# Shaping a minibinder against a CoA-binding domain-containing protein

The target, a CoA-binding domain-containing protein from Cutaneotrichosporon (possibly one domain of it): MFTEIPPHAEHFMSAPRFAVVGRVLEDDSRFDYKVLEWYTDRKLPVTGVRAPRDGYDNKKGVLGQKVVDDVVSLPDLANTSISVILHPALGIKMMHTLFPEPRRPEAEPHALWFQPGAESDEIWEFVKARGITDKVVLGDHACILVSGDDARKAPKAAL

The starting minibinder, 65 residues long: DEDDDVVEFREDLYLFFSQWRYQFRAALRTGDPRAIAAFLRRFRREFRRFLRFERRRLLRRLRRR

The site consists mostly of target loops. The binder's first helix lies across target Leu86, His87, Pro116, Gly117 and Phe31, reaching from Arg23 at one end to His141 and Val146 at the other. Its second helix faces a charged stretch that includes target Asp27, Asp28 and Arg30.

Nothing is measured in a lab: the structures are predicted, and each effect is judged by a computed interface score. Every design is built from, and compared with, the best one so far, called the working design.

## The second helix and the charged loop

What happens on changing binder phenylalanine 53 to glycine? Computed binding goes up. The phenylalanine rests against target Val24, Asp27 and Arg30, whereas glycine only grazes Asp27. Binder Arg57 now contacts target Val24 and forms a salt bridge with Asp27, though it also approaches the like-charged Arg30. Removing the ring may make room for this charge pairing. Gly53 enters the working design.

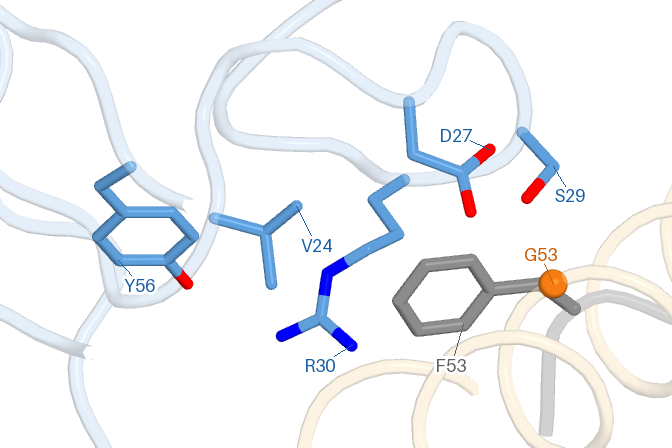
Binder phenylalanine 53 to glycine, with the old side chain in gray, the new residue in orange, and target residues including Val24, Asp27 and Arg30 in blue. Only one of the repeated predictions is pictured each time, with dashes for its possible hydrogen bonds; some don't hold up in repeat predictions, and the text doesn't count them.

## The first helix, from target Arg23 to His141

How does the binder fare on changing glutamate 11 to valine and arginine 64 to histidine? Predicted affinity falls sharply. Valine still touches target Arg23 and His87 but cannot reproduce the glutamate's salt bridge to Arg23. Histidine keeps the arginine's contact with target Asp54 and adds Gly55, while binder Leu15 loses target Ala118. The missing bridge is a plausible cause, though neither substitution is tested alone.

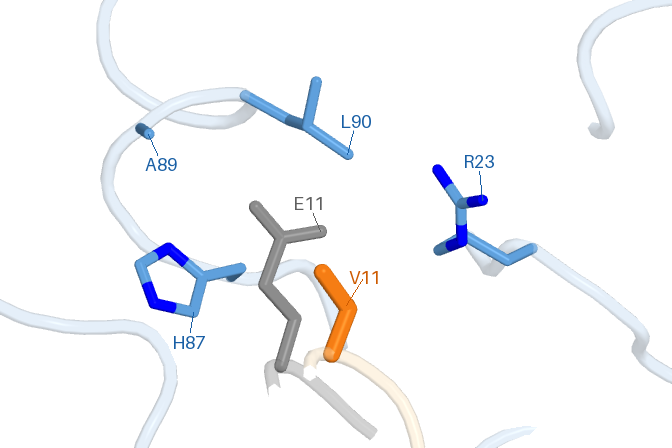
Binder glutamate 11 to valine, beside target Arg23 and His87.

What about changing binder glutamate 11 to threonine and tyrosine 14 to phenylalanine? This design is far inferior by the score. Phenylalanine meets target His87 and Gly117 as tyrosine does, while threonine retains His87 but gives up the bridge to Arg23. Elsewhere, binder Arg56 pairs with target Asp27, and binder Asp12 stops packing against target Arg30. A small polar group seems a poor replacement for the charge at position 11.

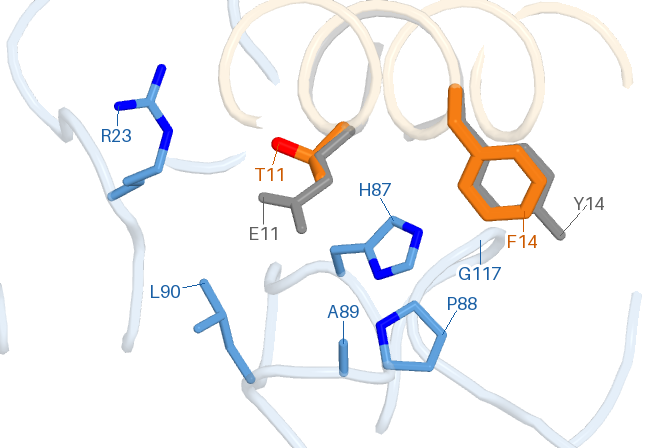
Binder glutamate 11 to threonine and tyrosine 14 to phenylalanine, with target Arg23, His87 and Gly117.

What follows from changing binder leucine 15 to phenylalanine and tyrosine 22 to histidine? Computed binding goes down steeply. In the working design, the leucine nestles against target Leu86, Gly117 and Ala118, and the tyrosine covers target Pro116, His141, Cys143 and Val146. The altered binder cannot be placed reliably, so there are no new contacts to explain the loss.

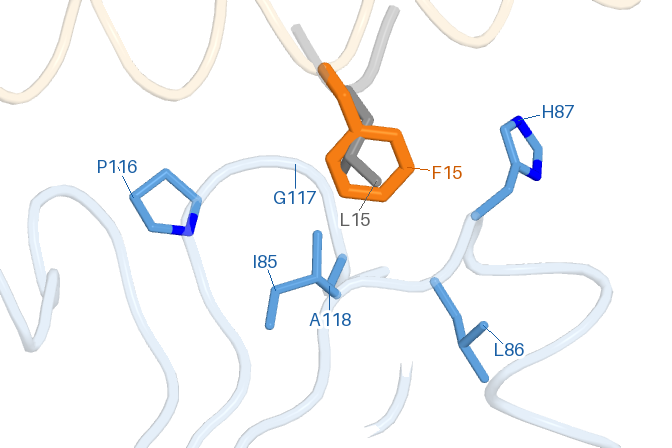
Binder leucine 15 to phenylalanine, among target Leu86, Gly117 and Ala118.

Suppose the change of binder tyrosine 22 to histidine comes with glutamate 8 to tryptophan instead? The result is a poorer predicted binder. Tryptophan lies against target Arg23 and Arg53 but lacks the glutamate's salt bridges to them. Histidine hydrogen bonds to the backbone of target Asp140 yet no longer reaches Val146. Binder Arg21 gains a bridge to target Asp140, which apparently does not make up for the losses.

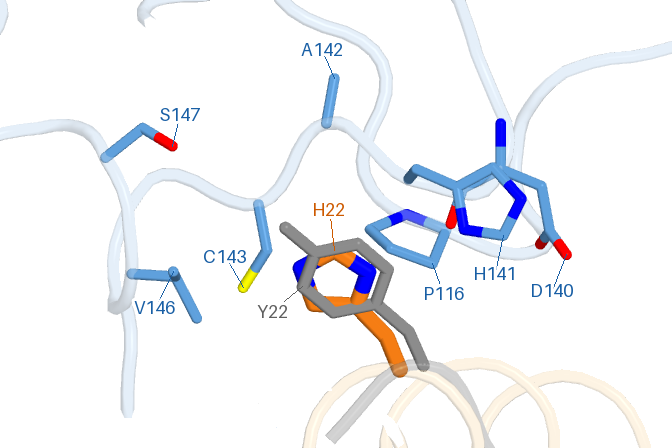
Binder tyrosine 22 to histidine, near target Pro116, Asp140, His141 and Val146.

What is the effect of changing binder glutamate 11 to leucine and arginine 57 to lysine? The pair is predicted to weaken binding greatly. No dependable bound arrangement emerges, leaving only chemistry as a guide. Lysine keeps the charge with which arginine pairs with target Asp27, whereas leucine has none to offer target Arg23, making position 11 the likelier cause.

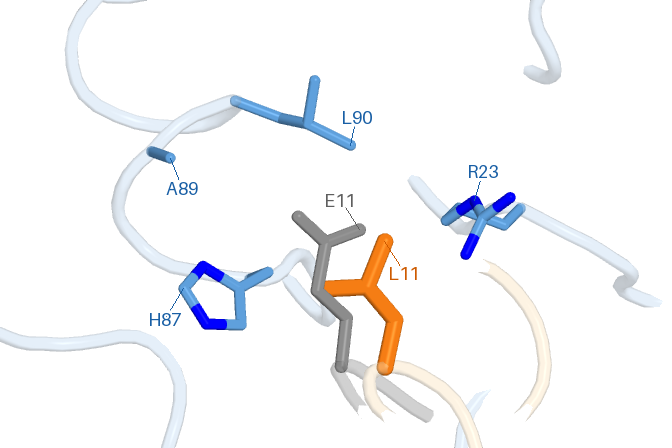
Binder glutamate 11 to leucine, next to target Arg23 and His87.

And changing binder glutamate 11 to isoleucine along with arginine 64 to leucine? Predicted affinity again falls a long way. Isoleucine touches target Arg23 and His87 without a salt bridge, and leucine gives up the arginine's contact with target Asp54. Binder Arg57 also loses its bridge to target Asp27, although binder Gln19 gains a hydrogen bond to the backbone of target Pro116. These large losses, whenever binder Glu11 is replaced and whatever accompanies it, suggest that its charge matters.

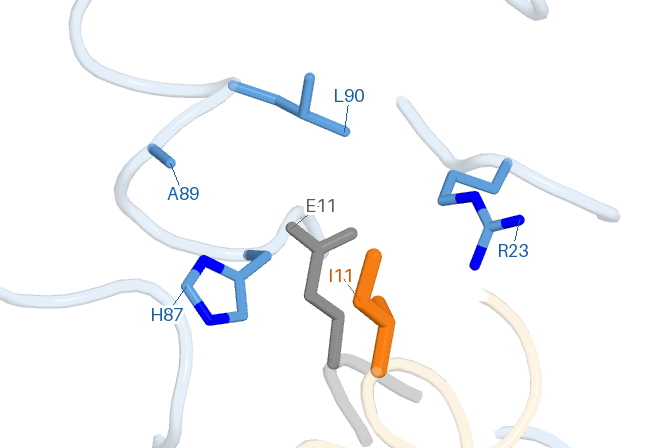
Binder glutamate 11 to isoleucine, with target Arg23, His87, Ala89 and Leu90.

Where does changing binder glutamate 8 to tryptophan and tyrosine 22 to leucine lead? The design is inferior by the score. Position 8 again forfeits its salt bridges, and of the tyrosine's target partners, leucine keeps only His141. Binder Asp12 also loses a bridge to target Arg23. Both reduced charge pairing and reduced coverage may contribute, and the working design still carries only Gly53.

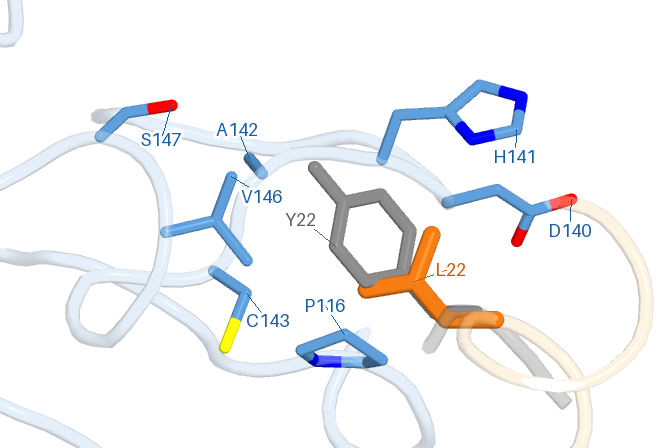
Binder tyrosine 22 to leucine, facing target Pro116, His141, Cys143 and Val146.

## Around target Val146, Phe31 and Gly117

What comes of changing binder alanine 26 to leucine and alanine 27 to valine? Predicted affinity rises. Neither alanine has a lasting contact with the target, and nor does the valine, but the leucine reaches target Phe2 and Val146. Extending the hydrophobic surface at position 26 is the likelier explanation, although the valine could act indirectly. Both substitutions are carried forward.

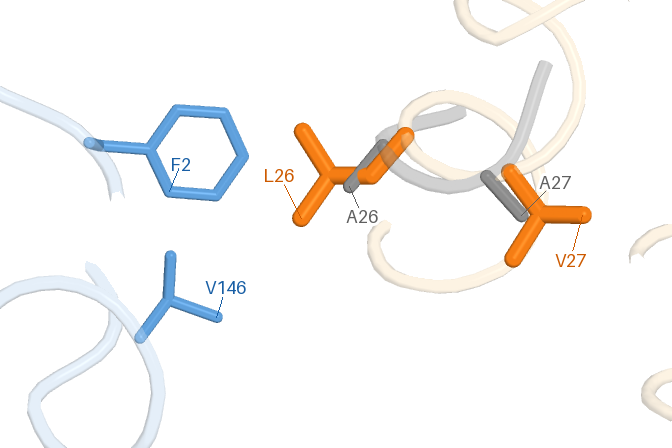
Binder alanine 26 to leucine and alanine 27 to valine, with target Phe2 and Val146.

How does changing binder tyrosine 14 to leucine and glutamine 19 to leucine turn out? It gives a much poorer predicted binder. Beforehand, the tyrosine lies on target His87 and Gly117, while the glutamine touches target Phe31 and Pro116 and hydrogen bonds to Gln115. Leucine offers neither a flat ring nor a polar group, but the new complex is too uncertain to show which loss matters.

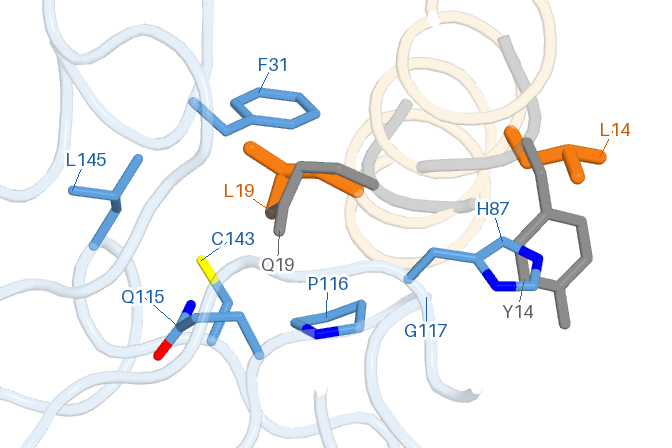
Binder tyrosine 14 to leucine and glutamine 19 to leucine, near target Phe31, His87, Gln115 and Gly117.

What if the binder's substitutions are glutamine 19 to methionine and glutamate 54 to serine? Computed binding is essentially unchanged. Methionine trades the hydrogen bond for wider packing, against target Phe31, Gln115, Pro116 and Cys143. Serine drops the glutamate's salt bridge to target Arg30. The effects may cancel or may both be small, and neither substitution is kept.

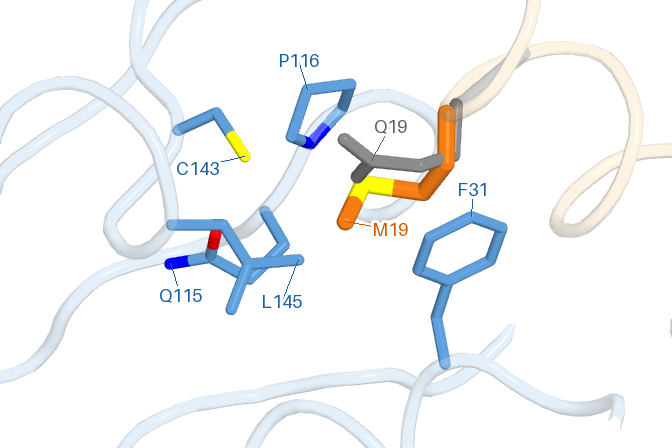
Binder glutamine 19 to methionine, among target Phe31, Gln115, Pro116 and Cys143.

What results from changing binder tyrosine 14 to histidine and glutamine 23 to leucine? This design is superior by the score. Histidine preserves the contacts with target His87 and Gly117 and adds a hydrogen bond to the Gly117 backbone. Leucine settles against target Phe31, which the glutamine only brushes. Either the polar bond or the nonpolar packing could account for the gain, and both substitutions join the working design.

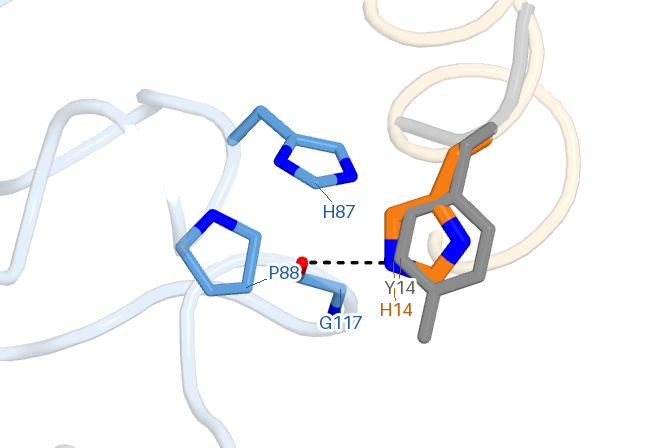
Binder tyrosine 14 to histidine, beside target His87, Pro88 and Gly117.

What about returning binder histidine 14 to tyrosine while changing glutamine 19 to isoleucine? Predicted affinity falls. Tyrosine keeps the packing but loses the hydrogen bond to target Gly117, while isoleucine touches target Phe31 and Pro116 just as glutamine does. This fits a useful role for the histidine's bond, although the branched, nonpolar isoleucine may carry its own cost.

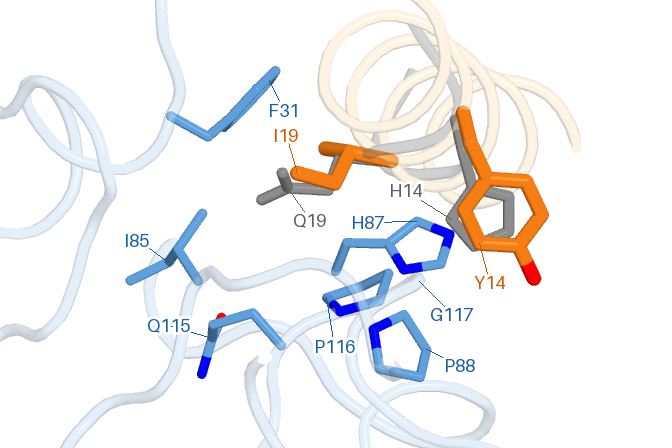
Binder histidine 14 to tyrosine and glutamine 19 to isoleucine, with target Phe31, His87, Pro116 and Gly117.

## Between target Ile85 and Ala118

What does changing binder leucine 15 to tyrosine do by itself? It is predicted to weaken binding severely. Leucine sits among target Ile85, Leu86, His87, Gly117 and Ala118, and tyrosine retains all but His87. That modest difference hardly explains so large a drop, but a bulky, rigid ring may fit poorly between these loops.

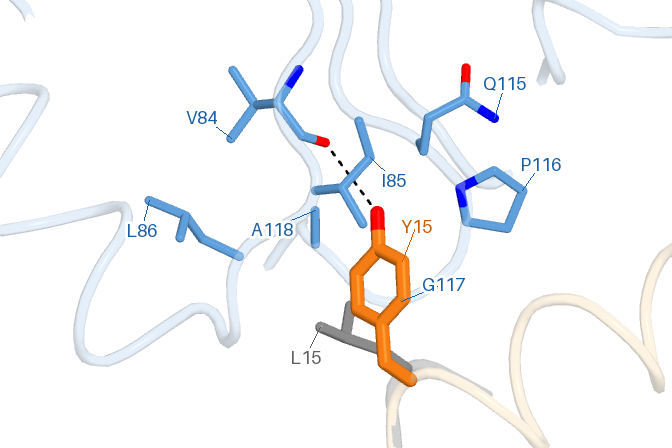
Binder leucine 15 to tyrosine, among target Ile85, Leu86, Gly117 and Ala118.

How does the binder respond to changing leucine 15 to lysine and serine 18 to alanine? Computed binding goes down sharply. Lysine hydrogen bonds to the backbone of target Ile85, but loses Gly117 and Ala118 and brings a positive charge close to target Arg30. Position 18 only skims target Pro116 and Gly117 either way, so a charge in the leucine's place is the more probable cause.

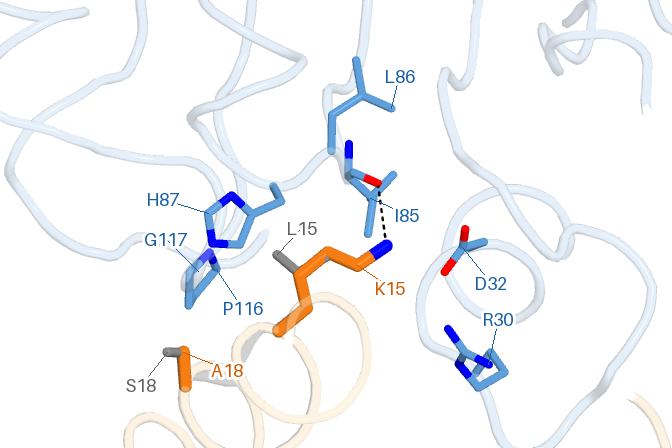
Binder leucine 15 to lysine and serine 18 to alanine, near target Arg30, Ile85, Pro116 and Gly117.

And changing binder leucine 15 to phenylalanine, this time alone? The design is a far poorer predicted binder. Like tyrosine, phenylalanine loses target His87, and here binder Glu11 also loses its bridge to target Arg23. Since this ring has no hydroxyl, size and shape seem to be the trouble with both aromatics.

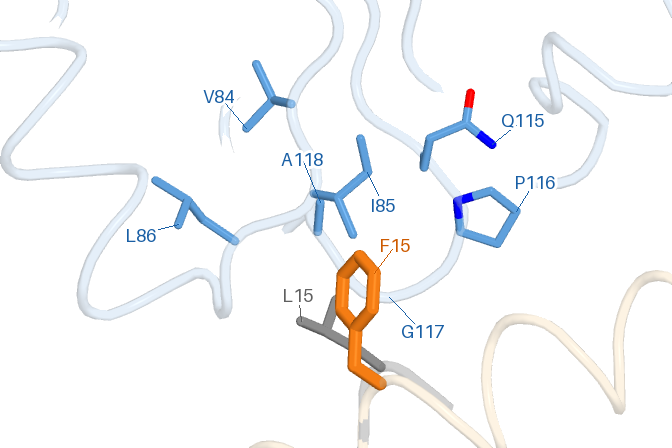
Binder leucine 15 to phenylalanine, with target Ile85, Leu86, Gly117 and Ala118.

## Beside target Arg30 and Phe31

What happens on changing binder phenylalanine 17 to leucine and glutamate 54 to glutamine? Predicted affinity stays about level. Position 17 makes no persistent target contact in either form. Glutamine replaces the salt bridge to target Arg30 with a hydrogen bond, and binder Phe50 gains contact with that arginine. This bridge appears dispensable, but the working design stays as it is.

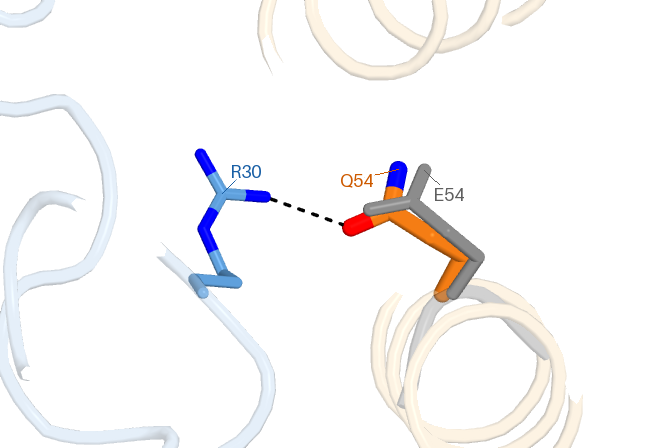
Binder glutamate 54 to glutamine, opposite target Arg30.

What is the effect of changing binder tryptophan 20 to alanine? Computed binding goes down. The tryptophan's broad ring leans on target Phe31, which alanine's methyl group scarcely reaches. Lost aromatic packing is the likely reason, and the tryptophan stays.

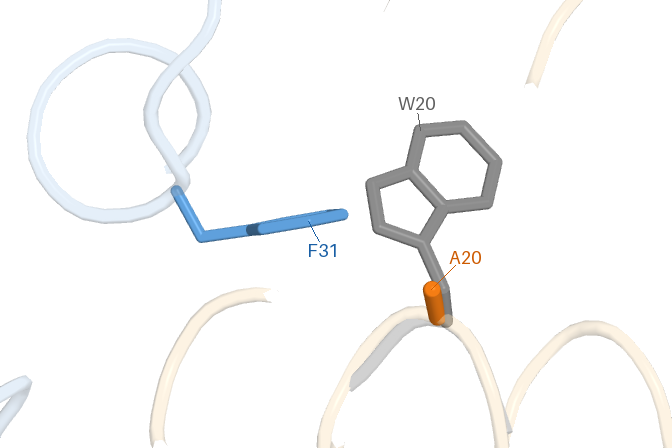
Binder tryptophan 20 to alanine, beside target Phe31.

## The whole interface

The best design overall: DEDDDVVEFREDLHLFFSQWRYLFRLVLRTGDPRAIAAFLRRFRREFRRFLRGERRRLLRRLRRR

It is a far better predicted binder than the start, and its interface is modelled with confidence. It carries tyrosine 14 to histidine, glutamine 23 to leucine, alanine 26 to leucine, alanine 27 to valine and phenylalanine 53 to glycine.

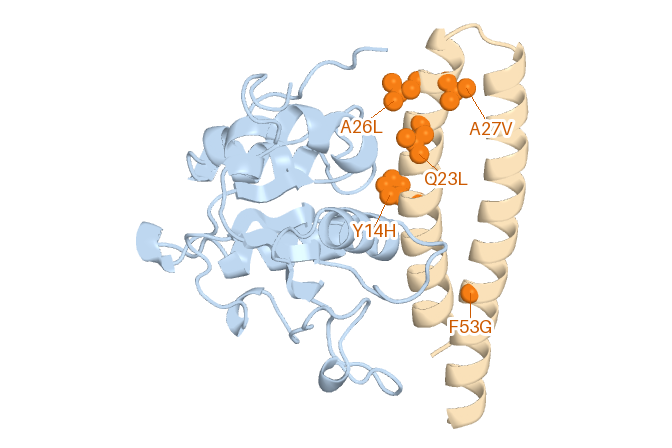
The final complex, with the target in pale blue, the binder in pale orange and the side chains that differ from the start as orange spheres.

The predictions favor a first helix that is acidic where it meets the target's arginines. Binder Glu11, paired with target Arg23, has the most support, followed by binder Glu8, which bridges target Arg23 and Arg53, though neither is changed in isolation. In the middle, they favor leucine at binder position 15, between the target's Ile85 and Gly117 loops, and probably a ring at 14 that can hydrogen bond to the target backbone, as histidine does.

Farther along, they favor broad aromatic and nonpolar side chains: binder Trp20 and Leu23 against target Phe31, binder Tyr22 across target Pro116, His141 and Cys143, and binder Leu26 against target Val146. Of these, only Trp20 is tested alone. On the second helix, glycine is preferred to phenylalanine at 53, apparently letting binder Arg57 reach target Asp27, while position 54 seems to tolerate neutral polar residues.

The binder changes to avoid, by these predictions, are removing the charge at 11 and probably at 8, putting an aromatic ring or a positive charge at 15, and shrinking the side chain at 20 and probably at 22.